Target: Putative dehydrogenase from Thermoprotei (the sequence may be one domain of it): MRIAVVGSRGFGTVHLAAMSRLRDEGLDIEYYTYSSSEQEARSLAERFGAAGYFTSYDEVLSSRVDAVDLVVSHDAHAIMAIRAFSAGKHVILEKPMTRTLEEAQAIVEAAERSASGS
Starting nanobody, numbered sequentially from its first residue: QVQLQESGGGLVQPGGSLRLSCAASGSISGIEAMGWYRQAPGKQRELVAAILSSGRTYYADSVKGRFTISRDNAKNTVYLQMNSLKPEDTAVYYCTAHWSPDERLYWGQGTQVTVSS

This is the structural model for those sequences.
Amino acid sequence: MRIAVVGSRGFGTVHLAAMSRLRDEGLDIEYYTYSSSEQEARSLAERFGAAGYFTSYDEVLSSRVDAVDLVVSHDAHAIMAIRAFSAGKHVILEKPMTRTLEEAQAIVEAAERSASGS
Amino acid sequence: QVQLQESGGGLVQPGGSLRLSCAASGSISGIEAMGWYRQAPGKQRELVAAILSSGRTYYADSVKGRFTISRDNAKNTVYLQMNSLKPEDTAVYYCTAHWSPDERLYWGQGTQVTVSS
Repeated sequence: MRIAVVGSRGFGTVHLAAMSRLRDEGLDIEYYTYSSSEQEARSLAERFGAAGYFTSYDEVLSSRVDAVDLVVSHDAHAIMAIRAFSAGKHVILEKPMTRTLEEAQAIVEAAERSASGS
Repeated sequence: QVQLQESGGGLVQPGGSLRLSCAASGSISGIEAMGWYRQAPGKQRELVAAILSSGRTYYADSVKGRFTISRDNAKNTVYLQMNSLKPEDTAVYYCTAHWSPDERLYWGQGTQVTVSS
């Protein structure tokens, strides 16, 4: 499963660390970083061993990623999630940093089974 | 860089209707979505309705079938037609614009909608 972590500094790095740990524990994921600053996006990808990076949300939504992990403010989350659904992307609703490997596997499998749509 | 001007709020009886308007100006070419949020006293703001640049619409479950969002592209204005209003619709309603280049939300000043007998 291909996941873009879209977030502000701070919490985004916690999610990326959790993605890295889950991959190392055996979860079958590719994760990508995001920042409107290319230098920041690339630096995050290198630091957390991501498969790549994006510099715009439109790039994420037009890419082959399957899901987005929106680490954004409460207000921004709703409209960015709607844009993701409209582009046929899943939105990760559970925080991976607080889940066991078994729970994270179930979330990924549910996202992979879902057809595009809300 | 984006300015939003709201109008149309007010006091209405239960079952009544109101139409909110929001005109966008400034750097509007980057707007990918416009919508309405509302905030009732003591609650978090919630997205009520949105319209994407593609024309696709979204509604919160609590308003589906009662509220209609629409857009006049020539005027860069979105409207929220609110029918069958209930006391629980009482809130400050905020127009928003989601500006794609940096994923920034722009906000209007808010307009009070009060549904009371």

All the structures below, and every effect on binding described with them, are computed predictions; none has been measured in an experiment.

Design 1: H98G

H98 sits in CDR3, the third of the nanobody's binding loops. What happens when H98G removes its ring and leaves glycine, which has no side chain beyond a hydrogen?

Result: H98G is computed to be unfavorable, so the starting design remains the running best. There, the binder's H98 rests against the target's I79, M80 and R83 and hydrogen-bonds to R83. The model offers no dependable placement for G98, so its new contacts cannot be read. A likely reason for the loss is that glycine can supply neither the bulk nor the polar group of histidine.

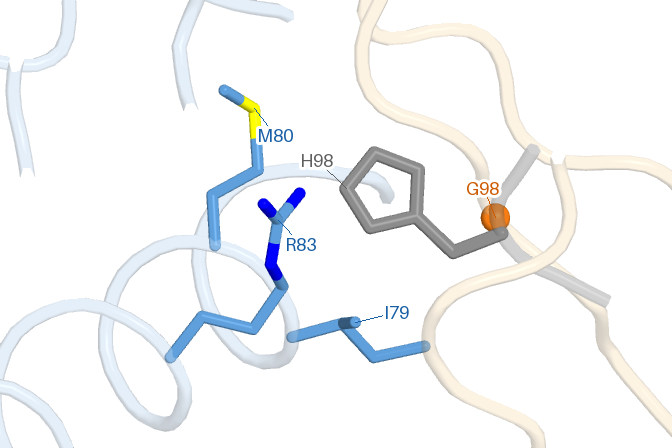
Close-up of H98G, with the old side chain in gray, the new one in orange and target residues I79, M80 and R83 in blue. Here and below, any dashes link polar atoms that lie close in one sampled model; the description keeps to bonds found in a majority of the models.

Design 2: A50T, R56L, Y58H, H98G

H98G returns, now joined by three substitutions in CDR2: A50T, R56L and Y58H. Does glycine fare differently in this company?

Result: The combination is expected to reduce affinity by a large margin, and the running best is unchanged. In the running best, R56 packs against the target's S86, Y58 against I82, and H98 against I79, M80 and R83, while A50 only grazes I82. No reliable pose emerges for the new side chains. Leucine in place of R56 removes a positive charge, which may contribute, but four simultaneous changes cannot be untangled here.

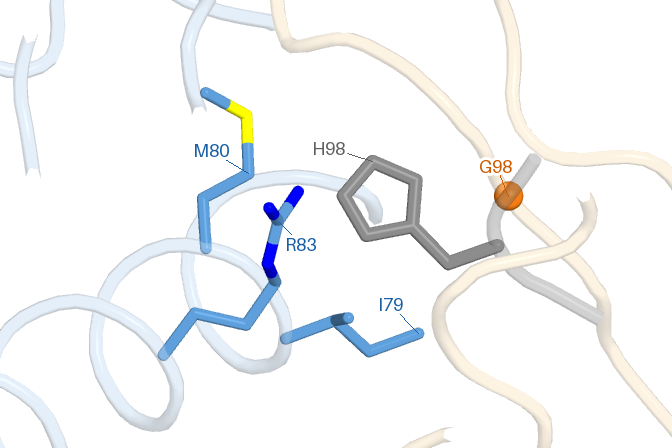
Close-up of H98G in the four-substitution design, with target residues I79, M80 and R83.

Design 3: A50V, H98I

Isoleucine, unlike glycine, has real bulk. Can H98I fill the histidine's place when paired with A50V, a small enlargement in CDR2?

Result: The pair is computed to be unfavorable, and neither substitution is kept. A50 has only slight contact with the target's I82, whereas H98 both packs on the helix residues I79, M80 and R83 and hydrogen-bonds to R83. The altered loop has no trustworthy placement. Isoleucine is greasy and cannot replace the histidine's hydrogen bond, a plausible reason for the drop, although A50V may share in it.

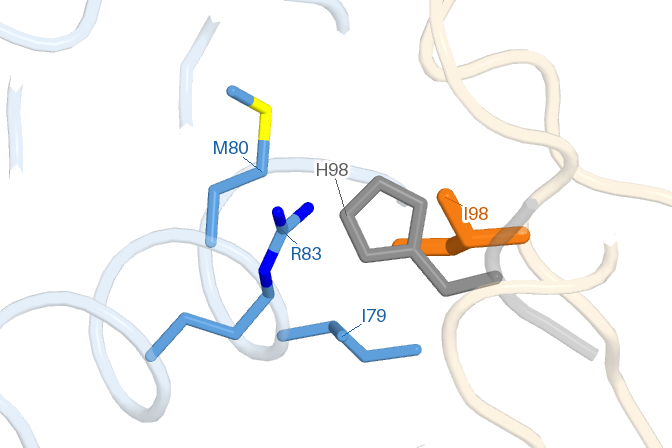
Close-up of H98I, with target residues I79, M80 and R83.

Design 4: R56L

R56 lies in CDR2. If R56L is made alone, does the binder tolerate an uncharged, greasy side chain there?

Result: R56L is expected to reduce affinity strongly, and R56 stays in the running best. The arginine packs on the target's S86, near the end of a helix. For L56 the model finds no pose worth trusting. Leucine loses arginine's charge and polarity, which probably matters beside a serine, though one packing contact hardly accounts for so large an effect.

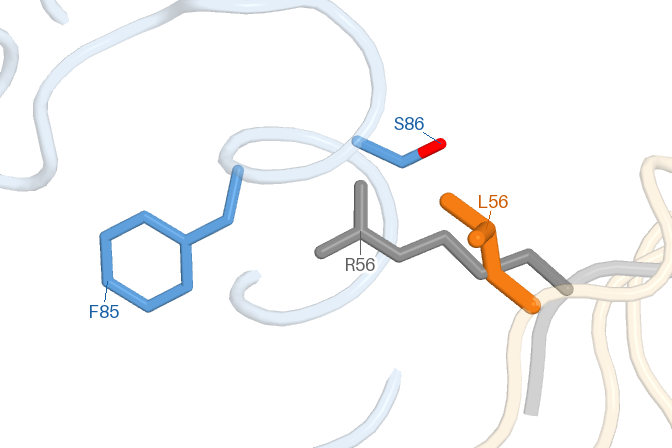
Close-up of R56L, with target residues F85 and S86.

Design 5: E32D, L52M, S100N, L105F

Four modest exchanges are spread over all three loops: E32D in CDR1, L52M in CDR2, and S100N and L105F in CDR3. Do small changes add up to a small effect?

Result: No; together they are computed to be strongly unfavorable, and the running best keeps its original residues. There, E32 packs on the target's R83 but lies near the like-charged D58, L52 packs on I82, S100 hydrogen-bonds to D58, and L105 packs on D75. None of the replacements is placed with confidence. Changes of size at several contact points may disturb the fit, but no single substitution can be blamed.

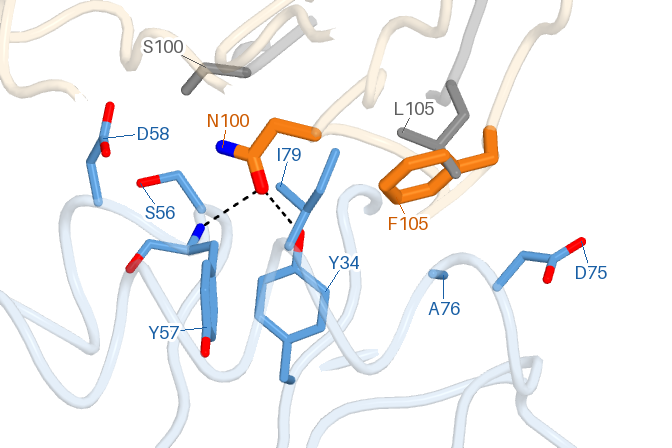
Close-up of L105F and S100N, with target residues Y34, S56, Y57, D58, D75, A76 and I79.

Design 6: E103D

E103D, in CDR3, keeps the negative charge but shortens the side chain. Does the shorter acid serve as well as the longer one?

Result: E103D is expected to enhance affinity and becomes the running best. E103 had a salt bridge with the target's R83 and packed on Y57 and M80. D103 gives up that salt bridge but hydrogen-bonds to Y34 and to the backbone of Y57, while still packing on Y57. The binder's R56 also gains a hydrogen bond to S86, and L105 packs on I79, whereas S100 loses its hydrogen bond to D58. The shorter acid probably suits this polar pocket better.

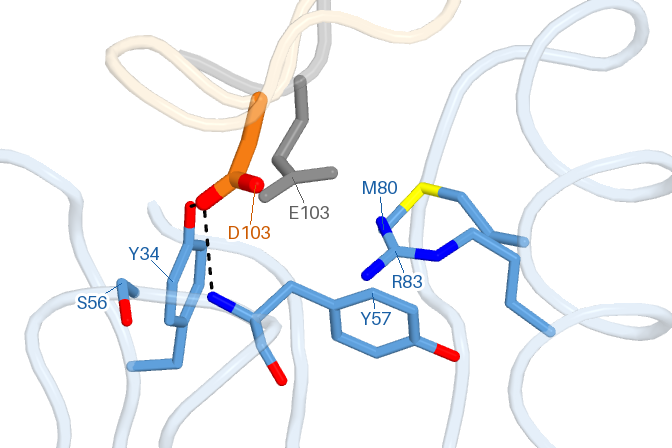
Close-up of E103D, with target residues Y34, S56, Y57, M80 and R83.

Design 7: L52N, R56N

Now two CDR2 residues become asparagine: L52N and R56N. Can a short, polar, uncharged side chain work at both positions?

Result: The pair is computed to be strongly unfavorable, so L52 and R56 remain. In the running best, L52 packs on the target's I82, and R56 both packs on and hydrogen-bonds to S86. The asparagines have no dependable pose. L52N puts a polar group against a greasy partner and R56N removes a charge, so either could be costly; this design does not separate them.

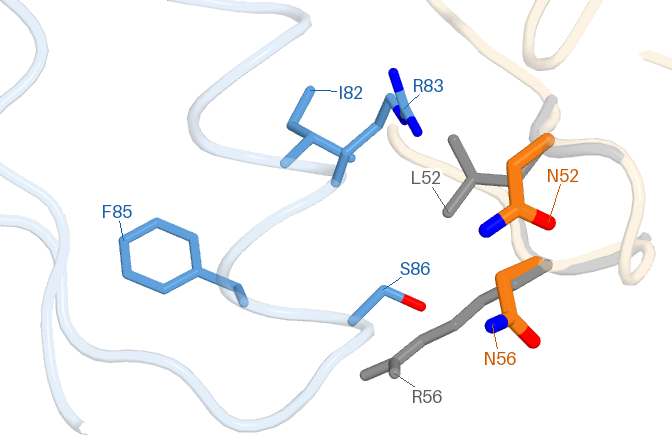
Close-up of L52N and R56N, the variant laid onto the earlier design's pose, with target residues I82, R83, F85 and S86.

Design 8: S100A

S100A removes only a hydroxyl from CDR3. Is that small polar group worth keeping?

Result: S100A is expected to reduce affinity, and the running best retains S100. Locally little changes: both the serine and the alanine make only slight contact with the target's D58. The differences lie elsewhere, as the binder's R56 loses its hydrogen bond to S86 and L105 its packing on A76. Those losses may explain the result better than the missing hydroxyl does.

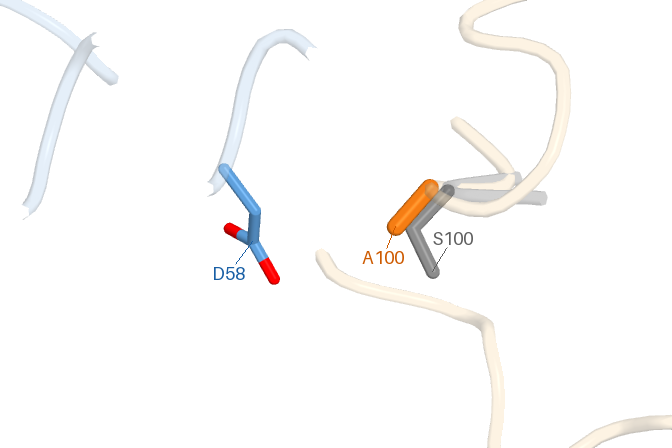
Close-up of S100A, with target residue D58.

Design 9: T96I, D103I

Two CDR3 residues turn greasy, through T96I and D103I. Could isoleucine at 103 gain enough packing to replace the acid?

Result: The pair is computed to be unfavorable, and D103 stays. I103 does pack on the target's Y34 and M80, but the hydrogen bonds of D103 to Y34 and to the backbone of Y57 vanish. Position 96 barely meets I79 either way. S100 regains a hydrogen bond to D58, while framework residue Q44 loses its packing on H74. Isoleucine's inability to hydrogen-bond through its side chain is a likely cause, with T96I not ruled out.

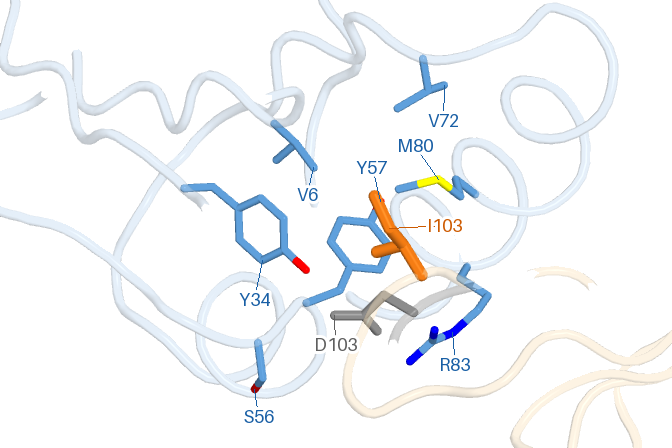
Close-up of D103I, with target residues V6, Y34, S56, Y57, V72, M80 and R83.

Design 10: W99T, S100A, P101E, R104E

This design rewrites much of CDR3 with W99T, S100A, P101E and R104E. Does adding two acids while trimming a tryptophan and a serine help?

Result: The set is expected to reduce affinity, and none of it is carried forward. There are gains: A100 forms a backbone-to-backbone hydrogen bond with the target's Y57 and packs on D58, E104 hydrogen-bonds to S8 and S73, and H98 packs on Y57. T99 and E101 touch the target only lightly, however, and D103 loses its bonds to Y34 and Y57. The contacts do not reveal which substitution is responsible.

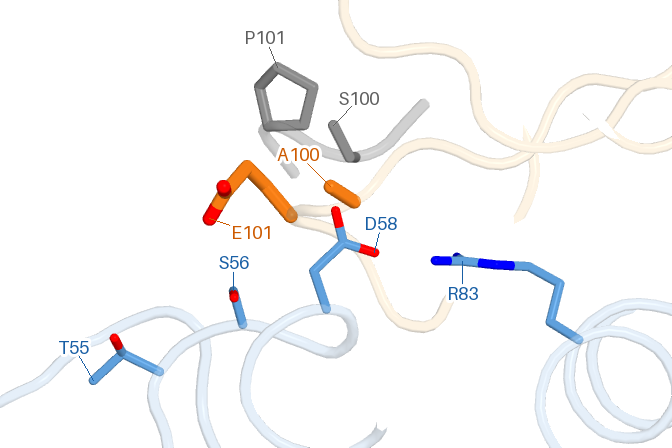
Close-up of S100A and P101E, with target residues T55, S56, D58 and R83.

Design 11: S100A, P101E

What if only the middle two CDR3 substitutions, S100A and P101E, are made, leaving W99 and R104 alone?

Result: The pair is computed to be favorable, and both enter the running best beside D103. A100 now pairs backbone to backbone with the target's D58, packs on it, and sends a backbone hydrogen bond to R83. P101 had no steady contact; E101 pairs through its backbone with Y57, makes a backbone hydrogen bond to Y34, and packs on S56. Some contacts of A33 and R45 are lost. Since S100A alone is unfavorable, P101E makes the difference in its company, perhaps because losing proline's rigid ring lets the loop follow the target.

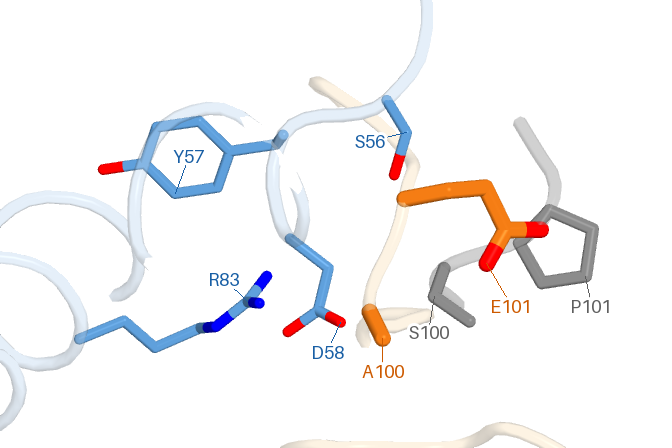
Close-up of P101E and S100A, the old binder laid onto the new pose, with target residues S56, Y57, D58 and R83.

Design 12: W99H, D103E

D103E restores the longer acid, while W99H shrinks a neighboring CDR3 ring. Does glutamate suit the reshaped loop?

Result: Together these are expected to reduce affinity sharply, and W99 and D103 are retained. In the running best, W99 only brushes the target's R83, while D103 packs on Y34 and M80. The replacements have no reliable placement. The extra length of glutamate may fit poorly, but W99H could equally be at fault.

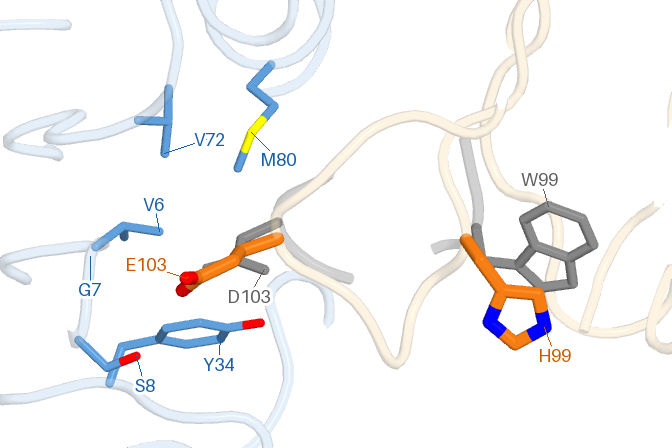
Close-up of D103E and W99H, with target residues V6, G7, S8, Y34, V72 and M80.

Design 13: A33M, Y58L, A100H, D103V

Here A33M enlarges a CDR1 residue, Y58L removes a CDR2 ring, and CDR3 receives A100H and D103V. Can the interface absorb all four?

Result: The combination is computed to be strongly unfavorable and is dropped. The running best has Y58 packed on the target's I82, A100 bonded through its backbone to D58 and R83, and D103 packed on Y34 and M80; A33 lightly touches I79. No confident contacts can be assigned to the newcomers. Histidine's bulk at 100 may crowd a close backbone contact, though the other three changes confuse the picture.

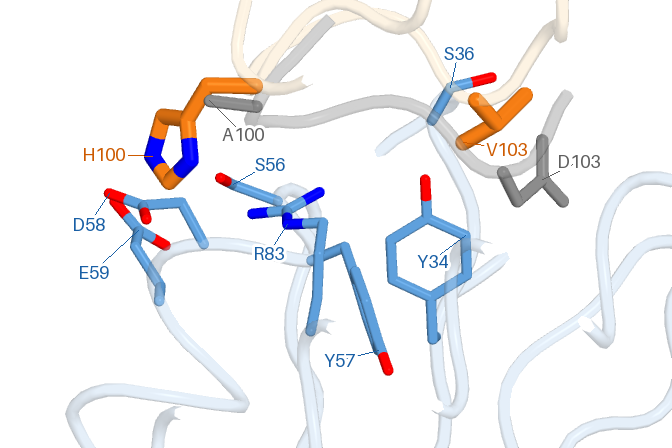
Close-up of D103V and A100H, the variant laid onto the earlier design's pose, with target residues Y34, S36, S56, Y57, D58, E59 and R83.

Design 14: D102W

D102 lies between two contact-making CDR3 residues. Does D102W, a single swap of a small acid for a large aromatic, find something to hold?

Result: D102W is expected to reduce affinity by a wide margin, and D102 stays. Aspartate and tryptophan alike touch the target's Y34, Y57 and M80 only lightly, so the contacts do not explain the size of the loss. Tryptophan's bulk and missing charge are possible reasons.

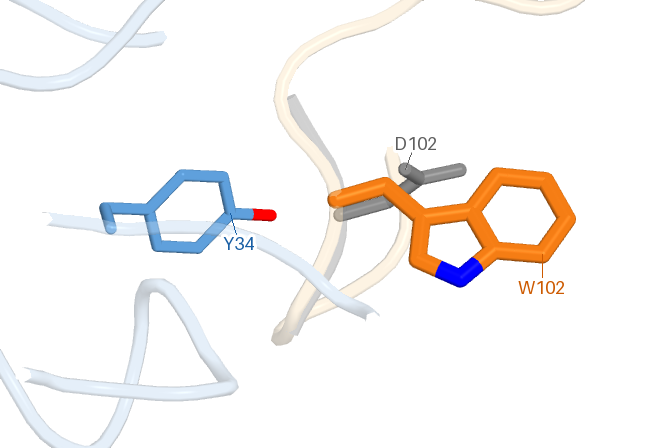
Close-up of D102W, with target residue Y34.

Design 15: Y58I, A100W, D102F, D103V

Greasy side chains replace four residues: Y58I in CDR2, and A100W, D102F and D103V in CDR3. Does a more hydrophobic surface suit this site?

Result: The set is computed to be strongly unfavorable, leaving the running best intact. It displaces Y58 from the target's I82, A100 from its backbone bonds to D58 and R83, and D103 from Y34 and M80, and the model cannot place the substitutes reliably. Losing two negative charges from CDR3 may hurt, but the four effects cannot be separated.

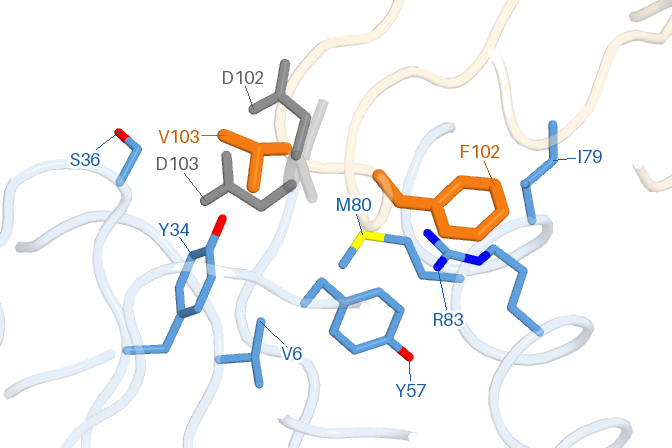
Close-up of D103V and D102F, the variant laid onto the earlier design's pose, with target residues V6, Y34, S36, Y57, I79, M80 and R83.

Design 16: E101L

The contacts of E101 come largely from its backbone. Does the side chain matter, then, when E101L is made alone?

Result: It appears to: E101L is expected to reduce affinity greatly, and E101 remains. The glutamate's backbone bonds to the target's Y34 and Y57, and the residue packs on S56. L101 has no trustworthy pose. Leucine could in principle keep the backbone bonds, so its lack of charge and polarity is the likelier problem.

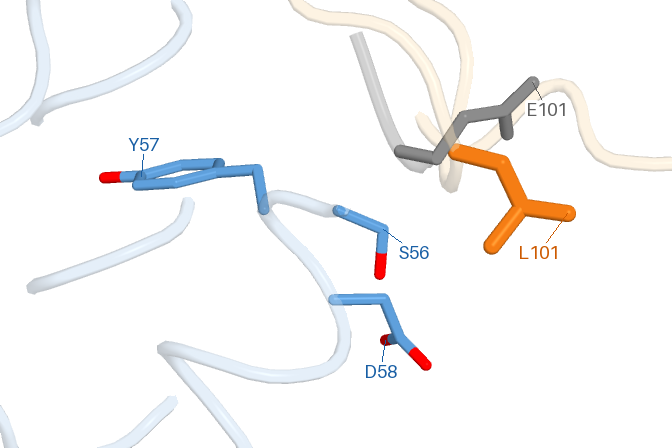
Close-up of E101L, with target residues S56, Y57 and D58.

Design 17: T57I, W99Y, E101Y, R104E

T57I changes CDR2, while W99Y, E101Y and R104E change CDR3. Can tyrosine stand in for glutamate at 101, with the charge at 104 reversed?

Result: The combination is computed to be favorable, and all four substitutions join the running best. Y101 keeps every contact of E101: backbone bonds to the target's Y34 and Y57, and packing on S56. E104 forms a salt bridge with R9, where R104 merely grazed A76. Y99 touches R83 as lightly as W99 did, and position 57 has no steady contact before or after. The attraction between E104 and R9 is a plausible source of the gain, but the credit belongs to the group.

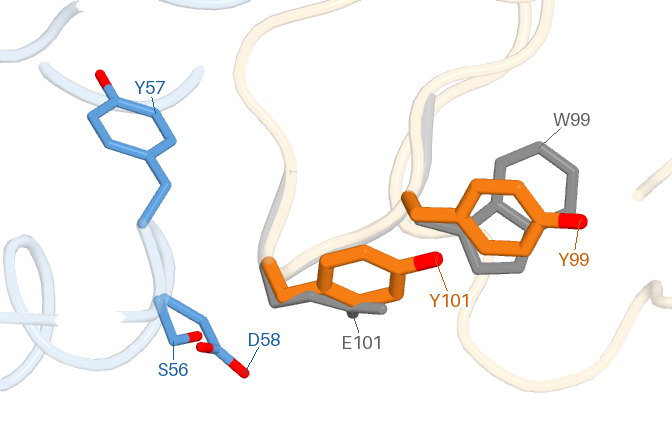
Close-up of E101Y and W99Y, with target residues S56, Y57 and D58.

Design 18: Y58F, Y101I

Y58F keeps a ring in CDR2 but drops its hydroxyl; Y101I gives up both ring and hydroxyl in CDR3. Are those groups dispensable?

Result: The pair is expected to reduce affinity, so both tyrosines stay. Yet F58 still packs on the target's I82, I101 keeps its backbone bonds to Y34 and Y57 and its packing on S56, and R45 even gains packing on D75. The contacts leave the loss unexplained; the missing hydroxyls are one possibility.

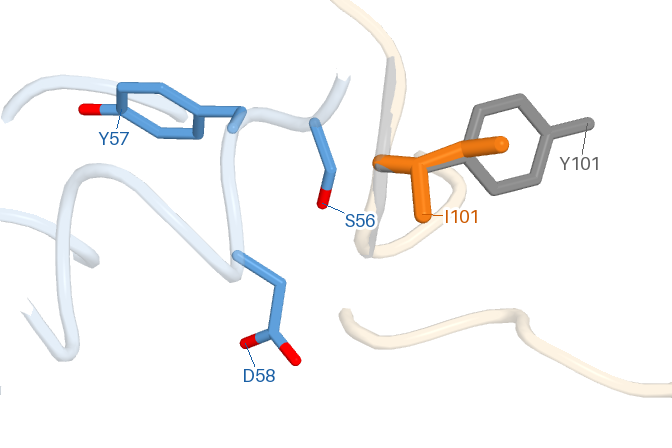
Close-up of Y101I, with target residues S56, Y57 and D58.

Design 19: E32D, Y58R, A100G, Y101F

This design combines E32D in CDR1, Y58R in CDR2, and A100G and Y101F in CDR3. Do their gains and losses balance?

Result: They are computed to be unfavorable together, and the running best stands. D32 gains a salt bridge with the target's R83 but comes close to the like-charged D58. R58 still packs on I82, and F101 retains the contacts of Y101. G100 keeps its backbone bonds but no longer packs on D58, and R56 loses its hydrogen bond to S86, while H98 gains packing on Y57. The lost contacts may outweigh the new ones, with no one substitution singled out.

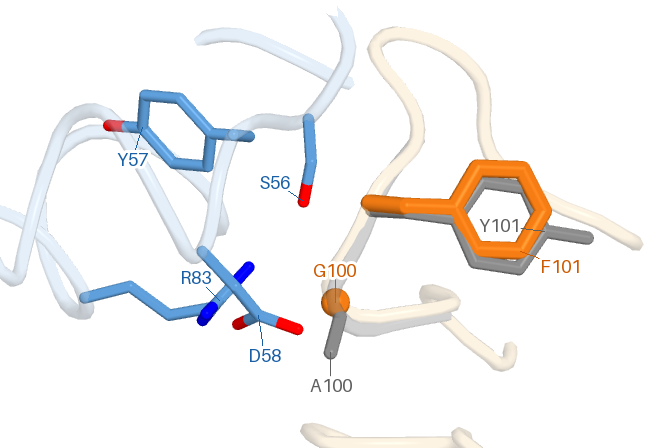
Close-up of Y101F and A100G, with target residues S56, Y57, D58 and R83.

The overall best is Design 17, which differs from the start by T57I, W99Y, S100A, P101Y, E103D and R104E and is predicted to bind far better than it.

Final design: QVQLQESGGGLVQPGGSLRLSCAASGSISGIEAMGWYRQAPGKQRELVAAILSSGRIYYADSVKGRFTISRDNAKNTVYLQMNSLKPEDTAVYYCTAHYAYDDELYWGQGTQVTVSS

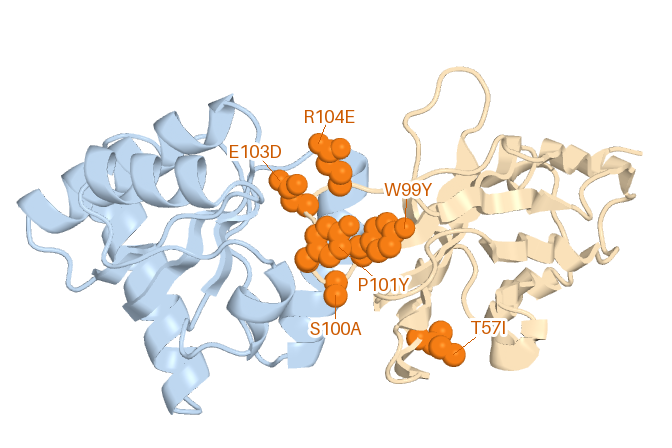
The whole final complex, target in pale blue and binder in pale orange, with the side chains that differ from the start shown as orange spheres.

What this target wants from a binder

The predictions favor a CDR3 that lies along the target's Y34, S56, Y57 and D58 and makes backbone hydrogen bonds there. Position 100 needs to be small: alanine works beside a suitable residue 101, though not when introduced alone. Position 101 favors a side chain with some polarity, glutamate or tyrosine; leucine alone is strongly unfavorable, and isoleucine and phenylalanine fail only in combinations.

Position 103 favors a short acid. In the final model, D103 hydrogen-bonds to the target's S8 and packs on Y34 and M80; greasy replacements do poorly, always in company. Position 102 is best left as aspartate, not made a large aromatic. At 104, glutamate can pair with the target's R9, but it appears in both a favorable and an unfavorable group.

On the target's helix, H98 should stay, offering both packing and a hydrogen bond around I79, M80 and R83. R56 should keep its long, charged side chain near S86. L52 and Y58 supply packing around I82 and R83, and every design that changes them is unfavorable, though never by that change alone. Framework residues Y37, R45, L47 and W107 hold the D75 and A78 side of the helix; they are never varied, so keeping them is the cautious choice.